Designing a minibinder against a Moraxellaceae diphosphokinase

A phenylalanine on a surface helix, flanked by leucines and glutamines, marks this site on 2-amino-4-hydroxy-6-hydroxymethyldihydropteridine diphosphokinase from Moraxellaceae.

Target sequence: MSAIVTVFALAISSNQNREHWTRYAVQQLETLGKCQFSKTYQIPCRQGKGADYYNLAVLLQTHLSFEQLDAFLKQLEKQAGRIRPSHHIPLDMDIVAHGESLNLLQPVASRLPLPFDAVKPLSELWPECPSADVTMPYQIINQ

Starting binder, 64 residues: DEERVRRAISLFRDLIRDAEEREARGEGDDDGMSLEEAREFVAAAMASLEEQYPDEVARVLASQ

Modelled complex:
């Protein structure tokens, strides 16, 4: 009766109170199962209208279903005060892939193609992460 | 890790309490998990936590 363990690949970003909200996201995810985190990257807003983002990736192993995890992530975004549309994103958290193991991760089709700001941190954790079409400058953030 | 477990269990209790309060107010699941969904979420999250930190979970639960 051991519940199914799923591996999720997550992309986390913030360009408003970004140190606080990325730390908040990390703390929340650690309550849900086993986590591996990428470095945090500072990357310009793709549209050029907002502040630079902090971006990081997570591999999470958990008994939660896709739907349960997705609902929780949306609740966290709402708690952070996400308002749409906006160039100021306190917290954005997306499930970008899932599977029974790291070797079997399948991308979520609606998230493809993945942008560079997701691919750069994900590539640290997920060797088969799809390539980004466009590269962007970045800085590594010590936090 | 016992502190992390204690924080997680506190979070899970808050999730259930918040869902109970929403149901009592008649707000339903429009803005969050229904009570049934919250209970199922917490069960799965606790199972994951117990798998990772079995001794810590047992100690925290016994202390409450």
């Amino acid at each position: 009766m051991s519940a199914i363990v799923t591996v999720f690949a997550l992309a986390i970003s913030s360009n408003q109170n970004r140190e606080h909200w990325t730390r908040y996201a990390v703390q929340q995810l650690e309550t849900l199962g086993k986590c591996q985190f990428s470095k945090t990257y500072q990357i310009p807003c793709r549209q050029g209208k907002g502040a630079d983002y902090y971006n990081l990736a997570v591999l999470l192993q958990t008994h939660l279903s896709f739907e349960q995890l997705d609902a929780f992530l949306k609740q966290l975004e709402k708690q952070a005060g996400r308002i749409r549309p906006s160039h100021h994103i306190p917290l954005d958290m997306d499930i970008v892939a899932h599977g029974e193991s790291l070797n079997l991760l399948q991308p979520v089709a609606s998230r493809l193609p993945l942008p560079f700001d997701a691919v750069k941190p994900l590539s640290e954790l997920w060797p088969e992460c799809p390539s980004a079409d466009v590269t962007m400058p970045y800085q590594i953030i010590n936090q | 890790d016992e502190e992390r477990v204690r924080r997680a269990i506190s979070l899970f209790r808050d999730l259930i309490r918040d869902a109970e309060e929403r149901e009592a107010r008649g707000e339903g699941d429009d803005d969050g998990m229904s009570l049934e969904e919250a209970r199922e979420f917490v069960a799965a999250a606790m199972a994951s936590l117990e798998e990772q930190y079995p001794d810590e979970v047992a100690r925290v639960l016994a202390s409450q």

All structures here are predicted, and every change in binding is computed rather than measured.

The binder's first helix initially rests against target Glu30 and Thr31. Its second sets Phe41 among target Leu32, Leu64, Gln68 and Phe72, and the loop between the helices reaches target Lys78. Each step mutates the reference, the best design so far, and its mutations are kept only if the result ranks higher.

Q: What do A44S and E51D, both in the second helix, do in step 1?

A: Predicted affinity holds steady. Binder Ser44 rests against target Leu64 as alanine did, and the shorter Asp51 still hydrogen-bonds to target His63, now also packing against it.

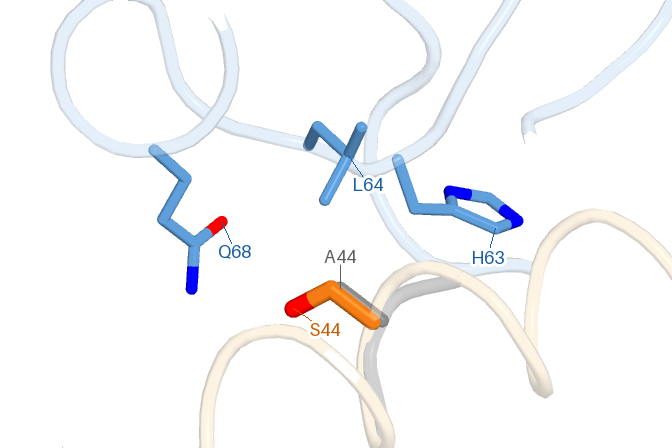
A44S near target His63, Leu64 and Gln68, with the old side chain gray, the new one orange and target residues blue. Here and below, any dashes link polar atoms that lie close in one sampled model; the discussion ignores those that don't recur across predictions.

Q: What if step 2 pairs E51D with E40S, in the same helix?

A: The design ranks higher, and both mutations enter the reference. Binder Glu40 only grazed target Gln68, whereas Ser40 hydrogen-bonds to it. Asp51 keeps the bond to target His63, and binder Arg4 gains a salt bridge with target Glu30. Serine's short polar side chain plausibly helps, although it is never tested alone.

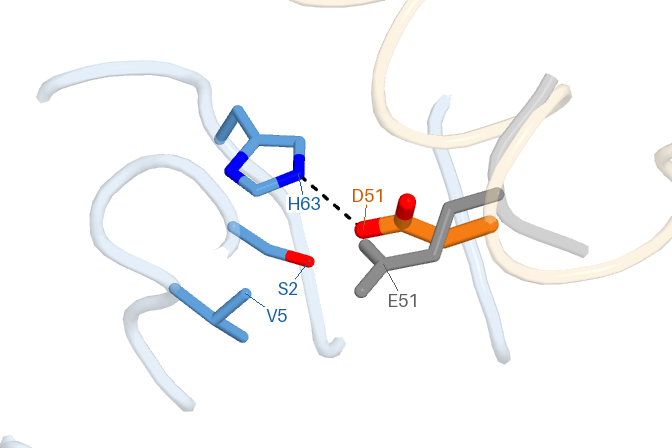
E51D beside target Ser2, Val5 and His63.

Q: How does step 3 fare with L11F in the first helix and the reversal D51E?

A: Computed binding goes down sharply. Binder Phe11 reaches target Phe72 and Glu51 still bonds to target His63, but binder Phe41 loses its packing against target Gln68. The added ring may disturb the seating of the second helix.

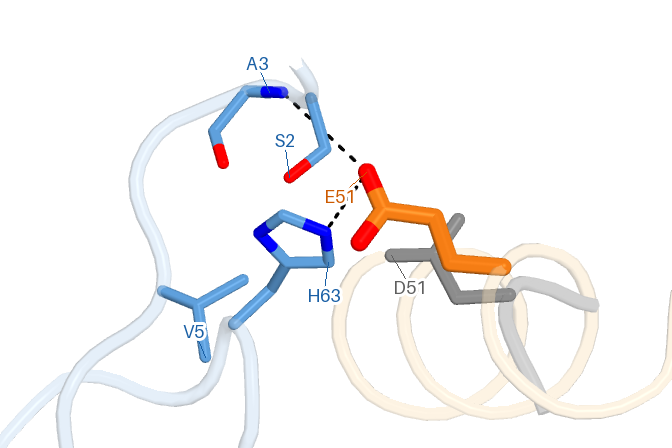
D51E with target Ser2, Ala3, Val5 and His63.

Q: What comes of F12L in the first helix and M33Y in the loop, in step 4?

A: Predicted affinity falls. Binder Tyr33 lies against target Phe72 and hydrogen-bonds to its backbone, but Leu12 only brushes target Thr31, where phenylalanine packed. Losing that ring may outweigh the gains, which include binder Leu11 meeting Thr31.

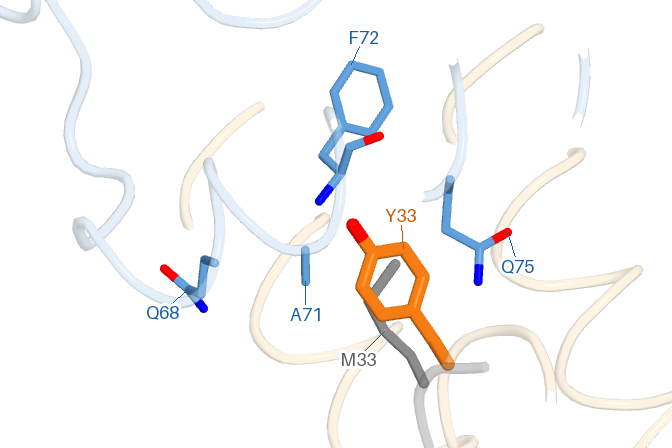
M33Y among target Gln68, Ala71, Phe72 and Gln75.

Q: Do L11A and L15M, both in the first helix, matter in step 5?

A: The ranking hardly moves. Binder Met15 settles against target Phe72, while Ala11 gives up a marginal contact with target Gln28, suggesting that Leu11 contributes little.

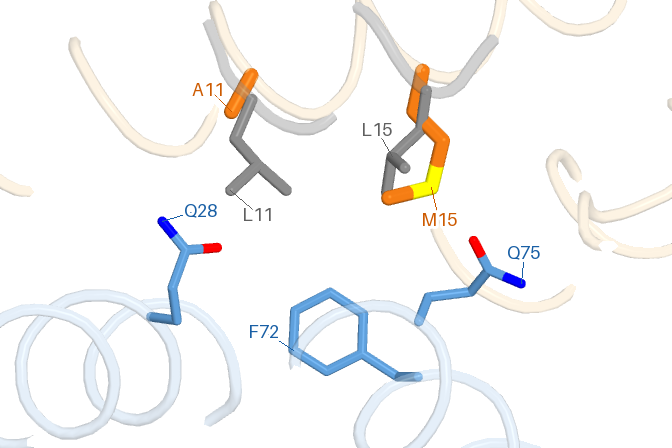
L15M and L11A with target Gln28, Phe72 and Gln75.

Q: What about step 6, with L11K and, in the second helix, A47G?

A: Computed binding stays level. Binder Lys11 hydrogen-bonds to target Gln28 and Thr31, but Gly47 nearly loses target His63, and binder Phe41 no longer packs against target Gln68. Gains and losses may cancel.

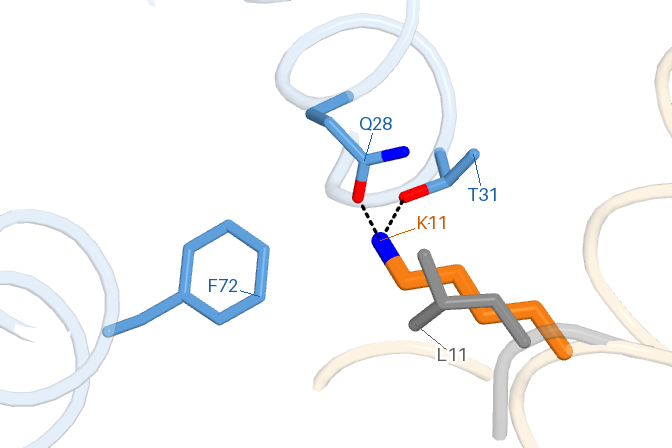
L11K near target Gln28, Thr31 and Phe72.

Q: Step 7 puts R4M in the first helix and A45L in the second. What follows?

A: The design ranks far worse and sits differently on the target. Binder Met4 lies against target Gln27 and Thr31, with no charge to maintain the salt bridge to target Glu30. The bulkier binder Leu45 finds only glancing contacts. Either mutation could drive the shift.

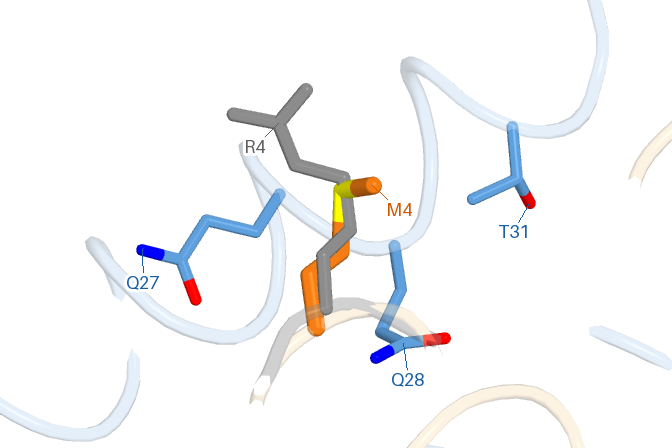
R4M near target Gln27, Gln28 and Thr31, with the old binder laid onto the new pose.

Q: What happens when step 8 combines L11F with D51P?

A: Predicted affinity decreases steeply, and the binder cannot be placed reliably. Proline lacks the carboxylate that bonded to target His63 and tends to break helices, but L11F also features in step 3's drop, so the cause remains open.

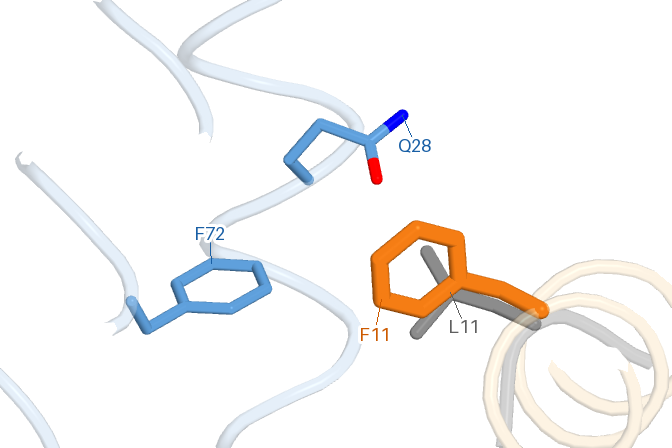
L11F beside target Gln28 and Phe72.

Q: How do tyrosines in both helices, R4Y and Q52Y, perform in step 9?

A: This variant ranks lower. Binder Tyr4 touches target Glu30 without a salt bridge. Binder Tyr52 spreads over target Gly33, Lys34 and Gln61 but lacks glutamine's hydrogen bond to the Lys34 backbone. Extra packing seems a poor exchange for these polar links.

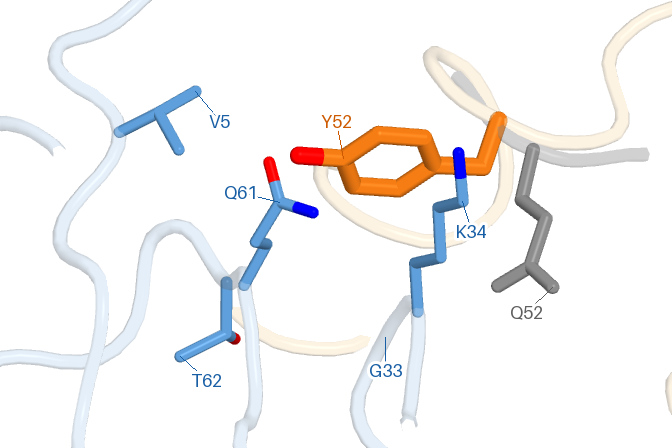
Q52Y with target Gly33, Lys34, Gln61 and Thr62.

Q: And if step 10 replaces an alanine in each helix, through A8E and A44V?

A: Computed binding goes far down, with no dependable arrangement of the complex. Binder Ala8 sat against target Thr31, and Ala44 against target His63 and Leu64. Glutamate may be repelled by target Glu30, or branched valine may fit poorly.

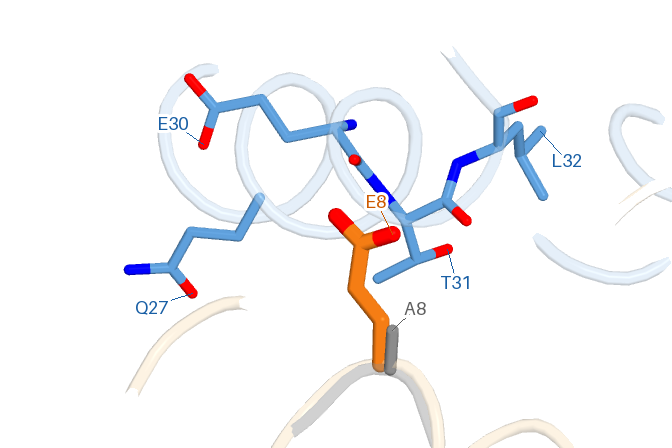
A8E near target Gln27, Glu30, Thr31 and Leu32, with the variant laid onto the earlier design's pose.

Q: What do L11G in the first helix and G32L in the loop bring in step 11?

A: Predicted affinity rises, and both mutations join the reference. Binder Leu32 packs against target Gln75 and Lys78, where glycine had no lasting contact, probably using the hydrocarbon stretches of those long side chains. Binder Gly11 has no stable partner, but Leu15 now meets target Phe72, Asp29 forms a salt bridge with target Lys78, and Asp31 leans on that lysine. Either mutation may contribute.

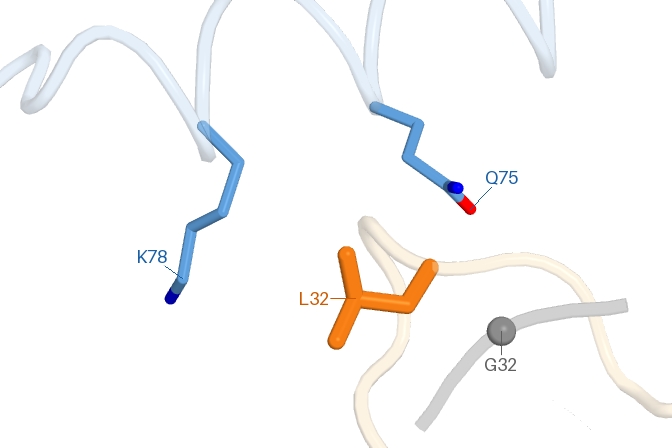
G32L beside target Gln75 and Lys78.

Q: Where does step 12 land with R22W in the first helix and L32A in the loop?

A: It ranks worse. Neither new side chain holds a contact, and the binder loses backbone hydrogen bonds from Met33 to target Gln75 and from Ser40 to target Gln68. Alanine appears too short to replace leucine, though the tryptophan may share responsibility.

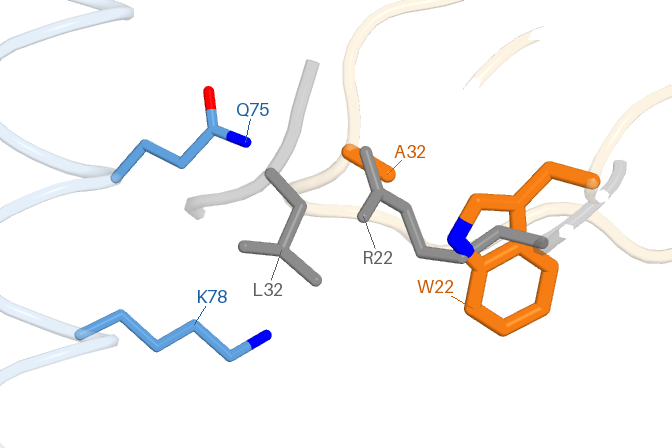
L32A and R22W with target Gln75 and Lys78.

Q: What is the effect of R22H with F41L, in the second helix, in step 13?

A: Predicted affinity decreases. Binder Leu41 retains target Leu64, Gln68 and Phe72 but misses target Leu32, while His22 has no steady partner. Binder Leu15 and Met33 also lose their packing against target Phe72, so the Phe41 ring may organize this hydrophobic cluster.

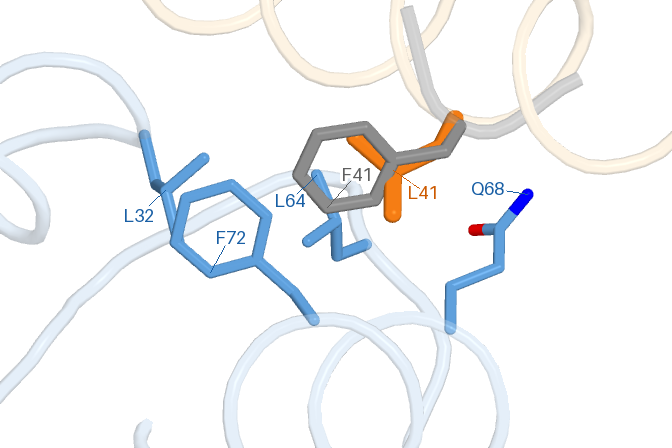
F41L among target Leu32, Leu64, Gln68 and Phe72.

Q: How about R22Y with the loop mutation M33I in step 14?

A: The design ranks much lower, and no trustworthy complex emerges. Binder Arg22 only skimmed target Gln75, whereas Met33 bonded to it through the backbone and lay across target Ala71 and Phe72. Branched isoleucine may be unable to follow flexible methionine's path, although every step that replaces Arg22 also loses ground.

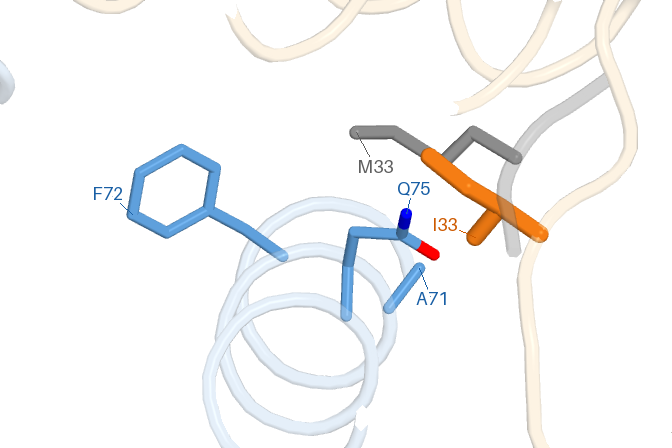
M33I near target Ala71, Phe72 and Gln75.

Q: What do R4K and A44N, one in each helix, change in step 15?

A: Predicted affinity is about the same. Binder Lys4 scarcely reaches target Glu30, like arginine in the current reference. Binder Asn44 keeps target Leu64 and adds packing against target His63 and a hydrogen bond to Gln68, perhaps offset by binder Leu32 slipping off target Lys78.

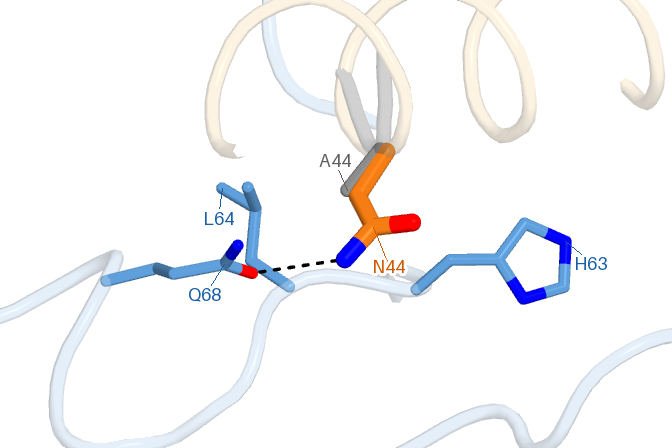
A44N with target His63, Leu64 and Gln68.

Q: Step 16 brings L32F in the loop and L49Y in the second helix. How does it compare?

A: Computed binding goes down greatly. Binder Phe32 covers target Gln75, Lys78 and Gln79, and Tyr49 bonds to the backbone of target Glu30. The salt bridge to target Lys78 passes from binder Asp29 to Asp31. These contacts do not explain so large a loss.

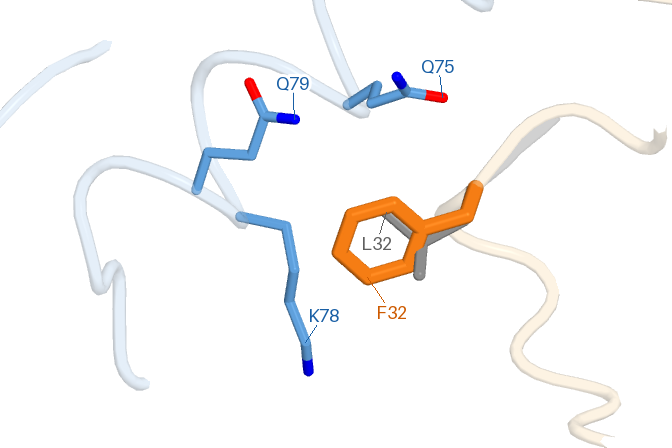
L32F beside target Gln75, Lys78 and Gln79.

Q: What results from D29E in the loop and A47I in the second helix, in step 17?

A: The variant ranks alongside the reference. Binder Ile47 rests on target His63 as alanine did, while Glu29 loses the salt bridge to target Lys78, suggesting that this bridge is dispensable.

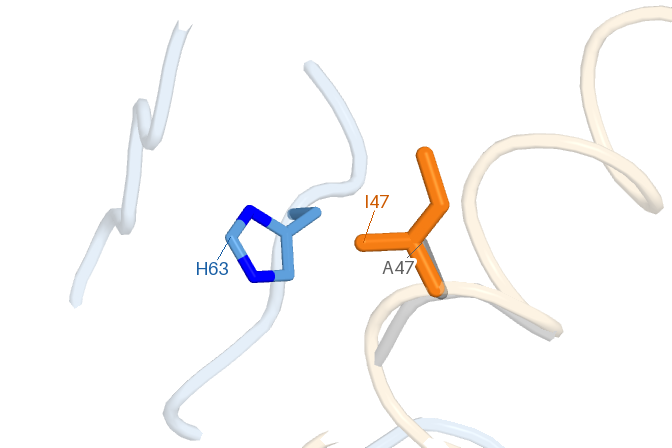
A47I next to target His63.

Q: What do D29F in the loop and F41W in the second helix yield in step 18?

A: Predicted affinity falls heavily, leaving the binder's placement uncertain. Tryptophan may be too large for the patch that binder Phe41 occupies, and Phe29 removes a negative charge beside target Lys78. Their effects cannot be separated.

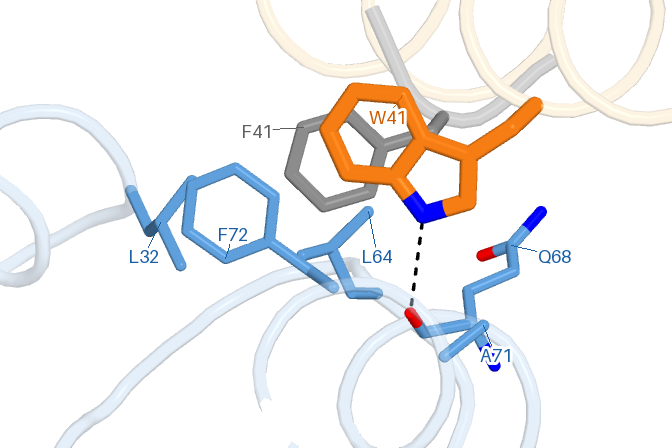
F41W among target Leu32, Leu64, Gln68, Ala71 and Phe72.

The best design overall comes from step 11 and carries L11G, G32L, E40S and E51D. It ranks far better than the start, and its interface is predicted with confidence.

Final sequence: DEERVRRAISGFRDLIRDAEEREARGEGDDDLMSLEEARSFVAAAMASLEDQYPDEVARVLASQ

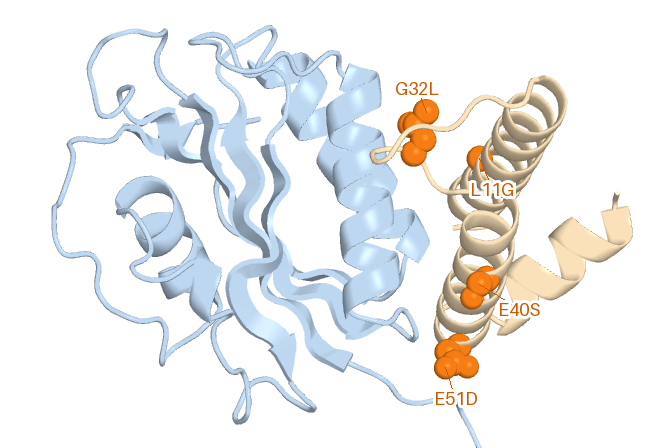
The final complex, with the target pale blue, the binder pale orange and side chains that differ from the start as orange spheres.

Against this target, the predictions favor a hydrophobic center: phenylalanine at binder position 41, with Leu15 and a flexible Met33 joining it around target Phe72. In the loop they favor leucine at position 32 against target Gln75 and Lys78, with acidic residues nearby. Binder Ala8 and Phe12 cover target Thr31, while position 11 needs no side chain. Along the second helix they favor hydrogen-bonding groups: Ser40 for target Gln68, Ser48 for target Thr62 and His63, an acid at 51 for target His63, and Gln52 for the backbone of target Lys34. Binder positions 44 and 47 allow some variety.

Because the mutations come in pairs, the warnings are tentative. The predictions disfavor designs with leucine or tryptophan at binder position 41, isoleucine or tyrosine at 33, alanine at 32, glutamate at 8 or proline at 51. Every step that adds an aromatic ring ranks lower, even when the ring makes new contacts.